Designing a minibinder against Nob1

How does a small protein grip a surface that mixes charged, polar and greasy side chains? This site on endoribonuclease Nob1 from Thermoprotei sets glutamates and a lysine beside threonines, a valine and an isoleucine. A binder has to cover the nonpolar atoms while leaving polar groups either water or a partner.

The target sequence is: MFENKTRVFVIDSSAIFTGYVSQFTLPLYTTPQVISEIKDEKSLTVLETIKITGKLIIKTPSRKSLEKITKLSKDIGEFQSLSNTDLSILALALDLQLEGKKPVIVTDDYAIQNVAKNLGLDFQPIRTRGIEEARKYIIVCPACGYVAKKDIEKYCPKCGHKLIKKRTRTS

The starting minibinder is: QSLMGQFMDLVRGARGLSAHQEDLVRELRRLFLRTMRRIQYLANGQDPNDPGNSEAARRRRFEKYLFMRHMARVLIPVLRSIIA

This is the structural model for those sequences.
């Protein structure tokens, strides 16, 4: 029985930037290369949040897995589409699978998905799992950013501009 | 009850924390307070990191405001988990 295998997530800069992963309850793995790329305030806030939850694990991929990922990426024609950071994410996922975990790479990048598929590594789009709330709308002033509390407000009390509906990013 | 009120009530009510838990609560409090200050500035239409009054700048500040409010809300259950 496979009750001891735990699904874990492997995340990159793009996954962190969207903030969706802050709500995941399962372990979140990433690489030092990904961490070194994070400079913007939104991504840093997500990163600090997931570090405090104790679910973030930063792990250097093994040289052996990096070599395997690099060779495969060249063989299937994806090497030029992948950064060194992308290679590190794939190598980490391979290491985790070899350790007996069930890694899922969180990515919208086709090149990463293609390499993962060739290695039997699971992946999912960034906005999948952990994001199950119905989408919500807010009423906002497009001119000044005022956010209405109720749908019945028609005009911005700050500037008089007509309020619009805008779909919010769900958690 | 406000997000600030909820957070501070949990901090004040925490008892029997290990040294490790106390360190995590301290770190979380700093992050929460910083996030709440950013929410306040953004609610007033201010972002020192992205100044300007163009429509695009206002839109970016609004989206960041929503994002930071969401992050502040996430920190409440994180605190509960640490002090449990």
């Amino acid at each position: 029985m496979f009750e001891n295998k735990t699904r874990v997530f492997v995340i990159d800069s793009s996954a962190i930037f969207t903030g969706y992963v802050s709500q995941f309850t399962l372990p979140l793995y990433t690489t030092p290369q990904v961490i070194s790329e994070i400079k913007d305030e939104k991504s840093l806030t997500v990163l600090e949040t997931i570090k405090i939850t104790g679910k973030l694990i930063i792990k250097t991929p093994s040289r052996k897995s990096l070599e395997k990922i690099t060779k495969l990426s060249k063989d299937i024609g994806e090497f030029q589409s992948l950064s060194n950071t992308d290679l590190s994410i794939l190598a980490l996922a391979l290491d985790l699978q070899l350790e007996g975990k069930k890694p899922v790479i969180v990515t919208d990048d086709y090149a990463i998905q293609n390499v993962a598929k060739n290695l039997g590594l699971d992946f999912q789009p960034i906005r999948t799992r952990g994001i199950e709330e119905a989408r919500k709308y807010i009423i906002v002033c497009p001119a000044c950013g005022y956010v209405a509390k109720k749908d019945i407000e028609k005009y911005c009390p700050k500037c008089g501009h007509k309020l619009i509906k805008k779909r919010t990013r769900t958690s | 009850q406000s997000l600030m009120g909820q957070f501070m009530d949990l901090v004040r009510g925490a008892r029997g924390l290990s040294a490790h838990q106390e360190d995590l609560v301290r770190e979380l409090r700093r992050l929460f307070l910083r996030t709440m200050r950013r929410i306040q500035y953004l609610a007033n239409g201010q972002d020192p990191n992205d100044p300007g009054n163009s429509e695009a700048a206002r839109r970016r500040r609004f989206e960041k405001y929503l994002f930071m409010r969401h992050m502040a809300r996430v920190l409440i259950p994180v605190l509960r988990s640490i002090i449990a």

The binder meets Nob1 mainly with its second and third helices. Each step swaps a few binder residues and is compared with the baseline, the best design so far. All structures and binding effects here come from computation, not experiment.

1. Is the variant with arginine 59 to glycine, glutamate 63 to tryptophan and methionine 71 to isoleucine predicted to bind more strongly? Of these third-helix residues, only Met71 steadily touches the target, at Thr45, Val46 and Thr49. No, it appears to bind far more weakly. No reliable binding arrangement emerges. Branched isoleucine may fit poorly where flexible methionine lies, or glycine may loosen the helix.

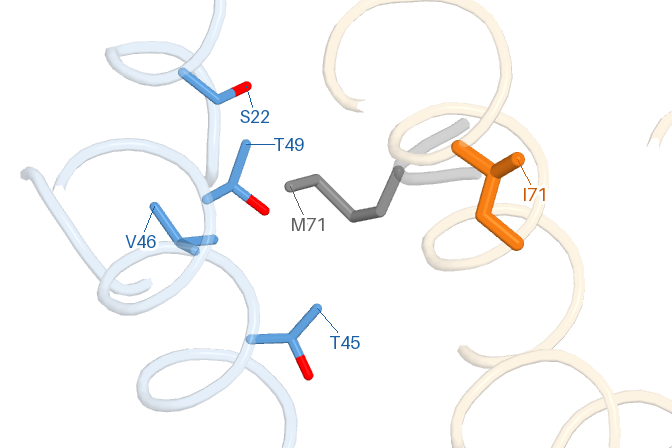
Methionine 71 to isoleucine, with the old side chain gray, the new one orange, and target Ser22, Thr45, Val46 and Thr49 blue. In every panel, a dashed line is a polar contact in that particular model; a bond that most other predictions lack is treated as absent in the text.

2. Does swapping arginine 38 to glycine, phenylalanine 62 to leucine and leucine 75 to glutamate improve or worsen predicted binding? Arg38 forms a salt bridge with target Glu41, Leu75 rests on target Thr49, and Phe62 has no regular partner. It worsens it greatly. The binder's placement becomes uncertain, perhaps because glycine strips away packing and glutamate is costly to shield from water.

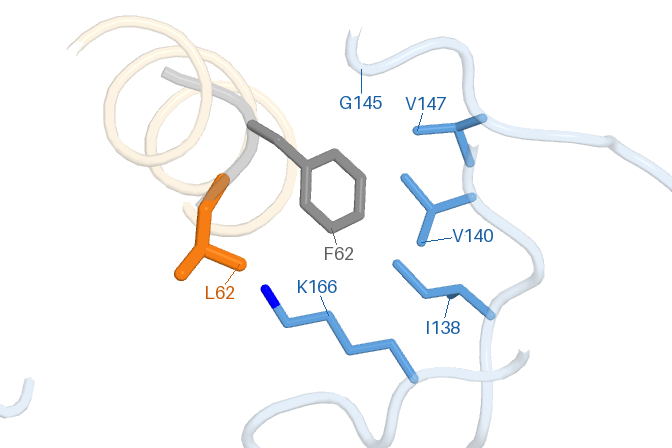
Phenylalanine 62 to leucine, shown with target Ile138, Val140 and Val147.

3. Should we expect arginine 38 to isoleucine and methionine 68 to phenylalanine to keep, gain or lose binding? Arg38, on the second helix, pairs with target Glu41, while Met68, on the third, lies against target Glu41 and Thr45. A gain is likely, and this becomes the baseline. The binder shifts, with Ile38 leaning on target Glu41 and Phe68 covering target Glu41, Lys42 and Thr45. Packing against the carbon stems of charged side chains may repay the lost salt bridge, though either swap could be responsible.

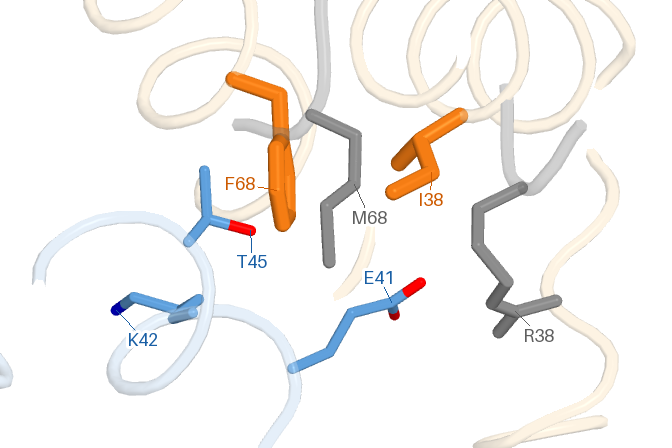
Methionine 68 to phenylalanine and arginine 38 to isoleucine, with target Glu41, Lys42 and Thr45.

4. Do valine 25 to threonine, tyrosine 41 to arginine and valine 74 to isoleucine represent a predicted improvement? Val25 lacks a steady contact, binder Tyr41 hydrogen-bonds to target Glu41, and Val74 grazes target Ser22 and Thr49. Yes, an improvement, and all three carry forward. Arg41 makes a salt bridge with target Glu41, Ile74 additionally brushes target Gln23, and Thr25 stays unengaged. As the binder moves, its Arg30 and Lys64 lose salt bridges to target Glu48 and Glu41, respectively, so the contacts offer no simple explanation.

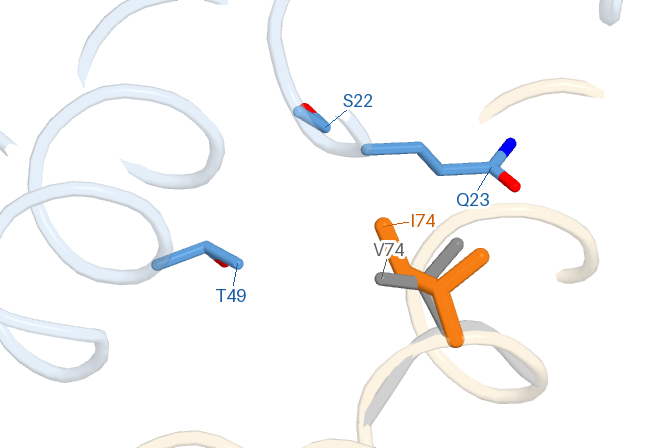
Valine 74 to isoleucine, with target Ser22, Gln23 and Thr49.

5. Might leucine 31 to phenylalanine and arginine 34 to tyrosine make a weaker binder? On the second helix, Leu31 sits against target Glu48 and Thr49, and Arg34 pairs with that glutamate's charge. Yes, a far weaker one is predicted, with no dependable placement. The rings may crowd the target helix, and tyrosine cannot replace arginine's charge.

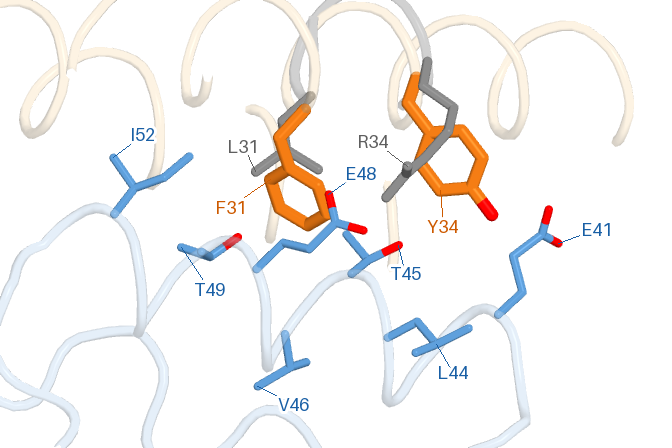
Leucine 31 to phenylalanine and arginine 34 to tyrosine, with target Thr45, Glu48, Thr49 and Ile52.

6. Is stronger binding predicted for isoleucine 38 to tyrosine, arginine 41 to methionine and phenylalanine 67 to leucine? Ile38 and Arg41 both engage target Glu41, while Phe67 nestles among target Gly19, Lys42 and Val46. No, binding appears much weaker. The complex is too uncertain to read, but leucine may underfill the ring's space, or tyrosine may be too bulky at 38.

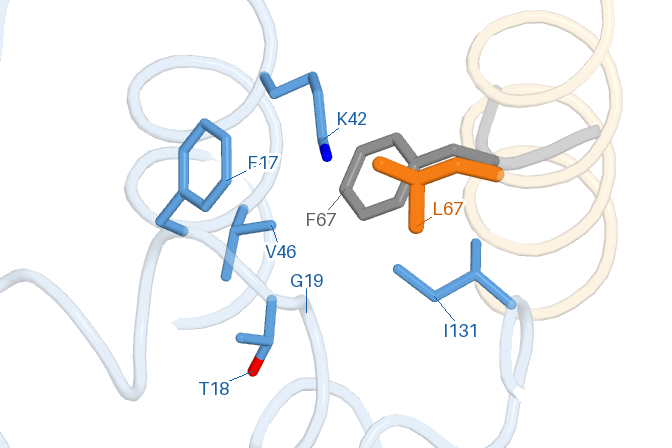
Phenylalanine 67 to leucine, with target Gly19, Lys42 and Val46.

7. Do leucine 75 to glutamine and proline 77 to glutamine improve or worsen modelled binding? In the third helix, Leu75 contacts target Thr49 and Pro77 has no lasting partner. They improve it, and both join the baseline. In a shifted complex, Gln75 still lies against target Thr49 and now hydrogen-bonds to it, as suits an amide beside a threonine. Gln77 makes no steady contact, but removing proline may help by steadying the helix.

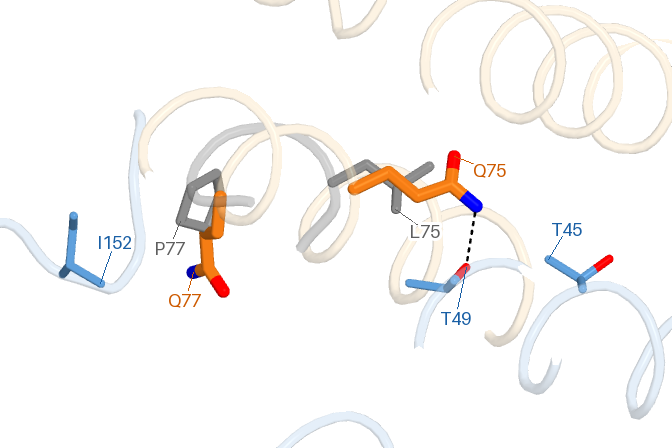
Leucine 75 to glutamine and proline 77 to glutamine, with target Thr45, Thr49 and Ile152.

8. Are glutamine 6 to glutamate and phenylalanine 68 to tyrosine expected to keep, gain or lose binding? Gln6, in the first helix, is unengaged, while Phe68 covers target Glu41, Lys42 and Thr45. They are likely to keep it, so the baseline stands. The binder adjusts, and Tyr68 rests on target Lys42 and Thr45, hydrogen-bonding to the lysine's backbone. That bond may offset the lost packing on target Glu41.

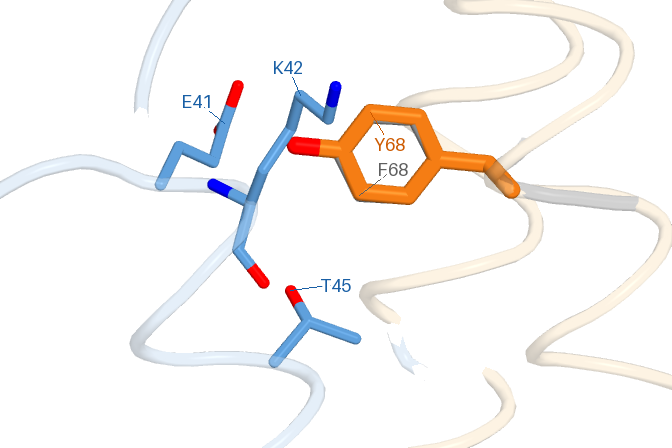
Phenylalanine 68 to tyrosine, with target Glu41, Lys42 and Thr45.

9. Are phenylalanine 67 to glutamine and histidine 70 to serine an improvement? Phe67 touches target Thr18, Gly19, Lys42 and Val46, and His70 meets target Ile131. No, the prediction is a regression. Gln67 retains only target Lys42, and Ser70 has no steady partner. The repositioned binder brings Ile74 onto target Gln23 but takes Met71 off target Ser22. Smaller polar side chains probably cover this patch less well.

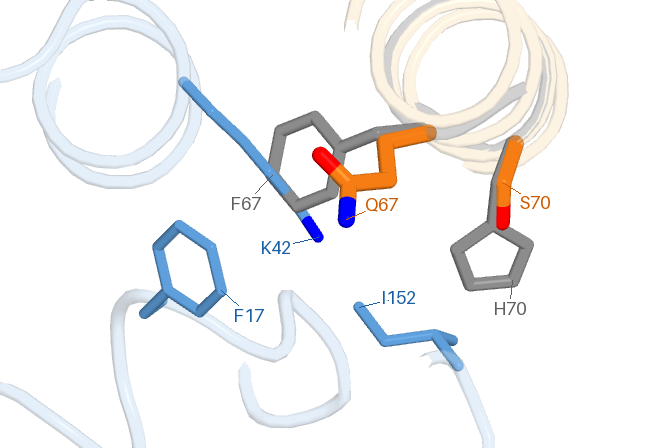
Phenylalanine 67 to glutamine and histidine 70 to serine, with target Phe17, Lys42 and Ile152.

10. Would leucine 28 to valine, leucine 66 to phenylalanine and phenylalanine 68 to glutamate weaken the binder? Leu28 rests on target Ile52, Leu66 skims target Arg135, and Phe68 spans target Glu41, Lys42 and Thr45. Yes, predicted binding falls sharply. Val28 hardly reaches its partner, Phe66 and Glu68 hold no contacts, and Phe67 slips off target Thr18 and Gly19. Replacing a ring with a negative charge near target Glu41 is a plausible cause.

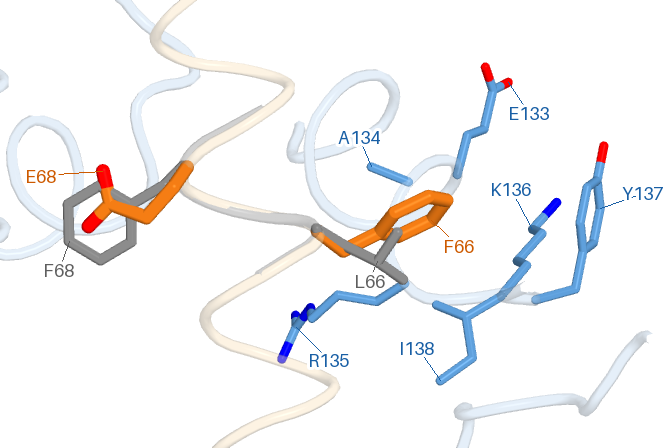
Leucine 66 to phenylalanine and phenylalanine 68 to glutamate, with target Glu133 through Ile138.

11. Is the variant with leucine 28 to tryptophan, glutamate 63 to tryptophan and methionine 71 to asparagine predicted to bind more strongly? Leu28 meets target Ile52, Glu63 brushes target Arg135, and Met71 lies across target Ser22, Thr45, Val46 and Thr49. No, it appears far weaker and finds no convincing position. Short, polar asparagine probably cannot fill methionine's central place, though the large tryptophans could also interfere.

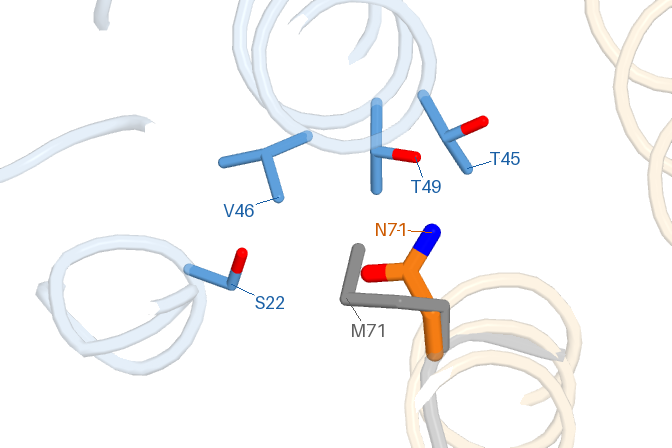
Methionine 71 to asparagine, with target Ser22, Thr45, Val46 and Thr49.

12. Do glutamate 27 to aspartate, arginine 41 to isoleucine and phenylalanine 67 to tyrosine improve or worsen computed binding? Glu27 grazes target Ile52, Arg41 pairs with target Glu41, and Phe67 sits among target Thr18, Gly19, Lys42 and Val46. They worsen it. Tyr67 now lies against target Phe17 and Lys42, hydrogen-bonding to the former's backbone. Ile41 disengages, although binder Lys64 takes over the salt bridge and Asp27 settles against target Ile52. Accommodating the hydroxyl may draw the ring out of its niche.

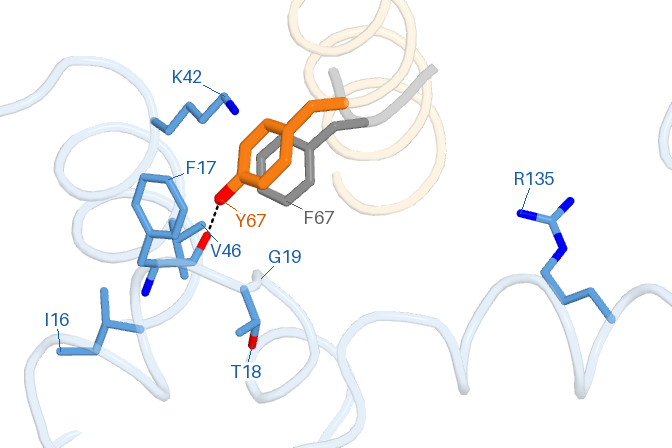
Phenylalanine 67 to tyrosine, with target Phe17, Thr18, Gly19, Lys42 and Val46.

13. Should leucine 28 to valine and arginine 41 to glutamate keep, gain or lose predicted binding? Leu28 touches target Ile52, and Arg41 bridges to target Glu41. They are likely to keep it, and the baseline is unchanged. Val28 still meets target Ile52, now joined by binder Glu27, while the new glutamate has no steady partner. Tolerance of this charge reversal suggests that the salt bridge is dispensable.

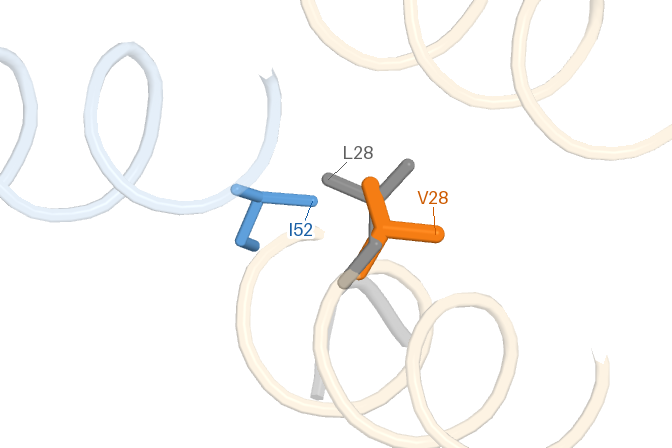
Leucine 28 to valine, with target Ile52.

14. Do phenylalanine 68 to tryptophan and isoleucine 82 to valine amount to an improvement? Phe68 covers target Glu41, Lys42 and Thr45, while Ile82 only skims target Ile52. No, modelled binding regresses. Val82 remains marginal, and Trp68 keeps target Lys42 and Thr45 but leaves Glu41. Binder Glu27 and Val78 gain contact with target Ile52, but Arg41, His70 and Met71 lose target Glu41, Ile131 and Ser22, respectively. The larger ring may lever the binder out of place.

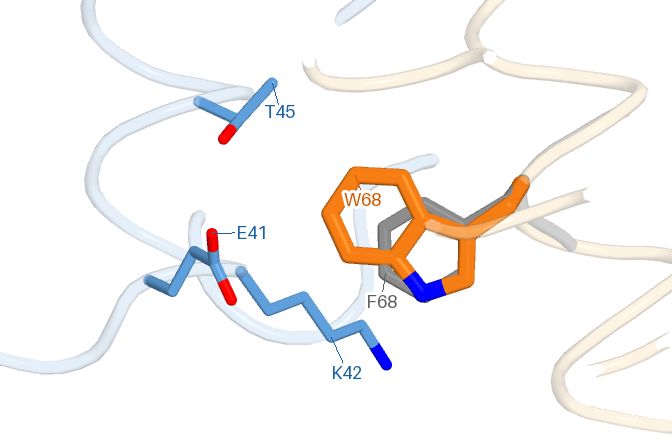
Phenylalanine 68 to tryptophan, with target Glu41, Lys42 and Thr45.

15. Might glycine 13 to asparagine and asparagine 49 to aspartate make a weaker binder? Gly13, in the first helix, has no regular contact, and the loop residue Asn49 lightly touches target Glu41. Not weaker, just equivalent in the prediction, so neither swap is kept. Asn13 stays unengaged, Asp49 puts a like charge near target Glu41, and binder Lys64 comes against target Lys42. Water around the loop may soften the repulsion.

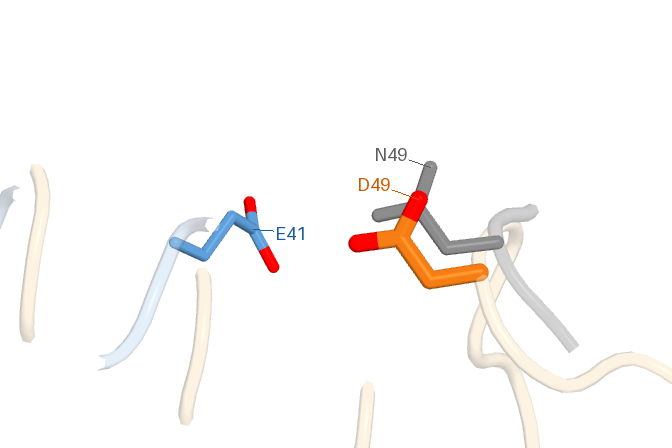
Asparagine 49 to aspartate, with target Glu41.

16. Are arginine 30 to aspartate, phenylalanine 67 to leucine and isoleucine 82 to leucine predicted to strengthen binding? Arg30 has no steady partner, Phe67 contacts target Thr18, Gly19, Lys42 and Val46, and Ile82 brushes target Ile52. No, binding appears weaker. Leu67 sits against target Gly19, Tyr20 and Gln23, while Asp30 and Leu82 are unengaged. The second helix gains packing on target Lys42 and Thr45 but loses some on Thr49 and Ile52, suggesting that the ring helps align the whole interface.

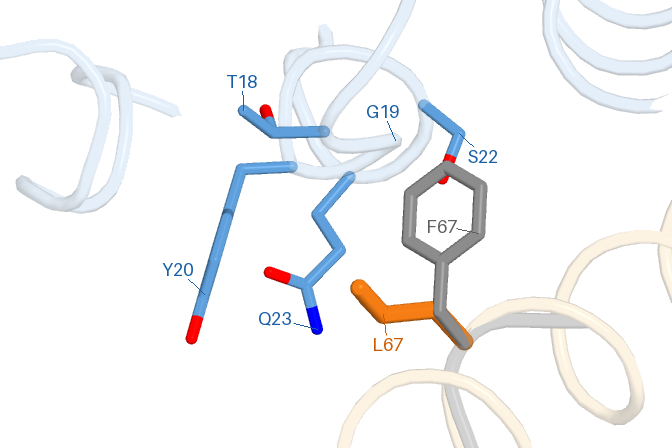
Phenylalanine 67 to leucine, with target Thr18, Gly19, Tyr20 and Gln23.

17. Do isoleucine 74 to leucine and glutamine 75 to valine improve or worsen expected binding? Ile74 leans on target Ser22, and Gln75 both rests against and hydrogen-bonds to target Thr49. They worsen it greatly. Leu74 moves to target Phe24 and Thr49, and Val75 scarcely reaches that threonine. Binder Phe67, His70 and Met71 lose target Thr18, Ile131 and Ser22, respectively. Valine's short reach and lack of a polar group may be responsible, as may the altered shape at 74.

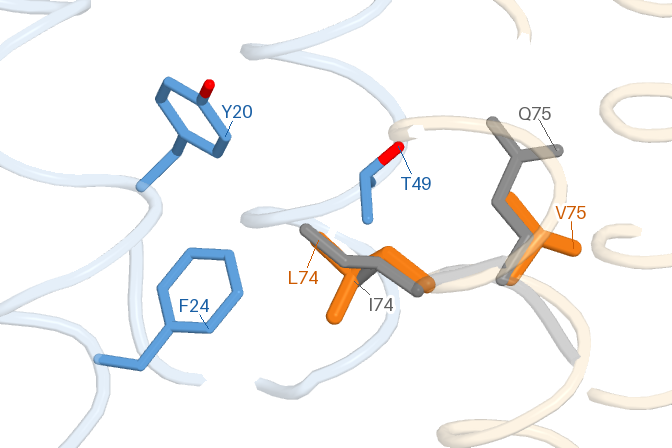
Isoleucine 74 to leucine and glutamine 75 to valine, with target Tyr20, Phe24 and Thr49.

The best design is the baseline from step 7, predicted to bind far better than the start. It carries Thr25, Ile38, Arg41, Phe68, Ile74, Gln75 and Gln77.

Its sequence is: QSLMGQFMDLVRGARGLSAHQEDLTRELRRLFLRTMRIIQRLANGQDPNDPGNSEAARRRRFEKYLFFRHMARIQIQVLRSIIA

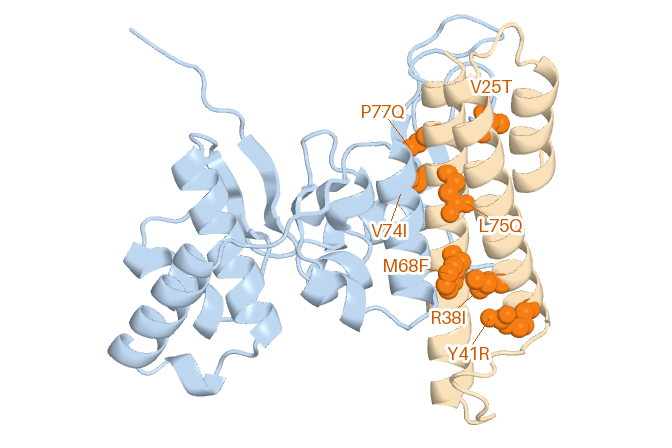
The final complex, with the target pale blue, the binder pale orange, and side chains that differ from the start as orange spheres.

What does this target want? Because the swaps come in groups, each position's role is an inference, but the predictions favor a well-fitted nonpolar core on the binder's third helix. Phe67 lies among target Thr18, Gly19, Lys42 and Val46, phenylalanine or tyrosine at 68 covers target Lys42 and Thr45, and flexible Met71 reaches from target Ser22 to Thr49. They also favor glutamine at 75, hydrogen-bonded to target Thr49, together with removal of the proline at 77. Binder His70, Ile74 and Val78 line the rim at target Ile131, Ser22 and Thr53.

On the second helix, the favored design uses aliphatic side chains at 28, 31 and 38, along with Arg34 opposite target Glu48. Charge at binder positions 41 and 49 seems to matter little. The predictions disfavor variants that replace Phe67 or Met71, put glutamate or tryptophan at 68, put glutamate or valine at 75, or bring bulky rings to 28, 31, 34 and 38.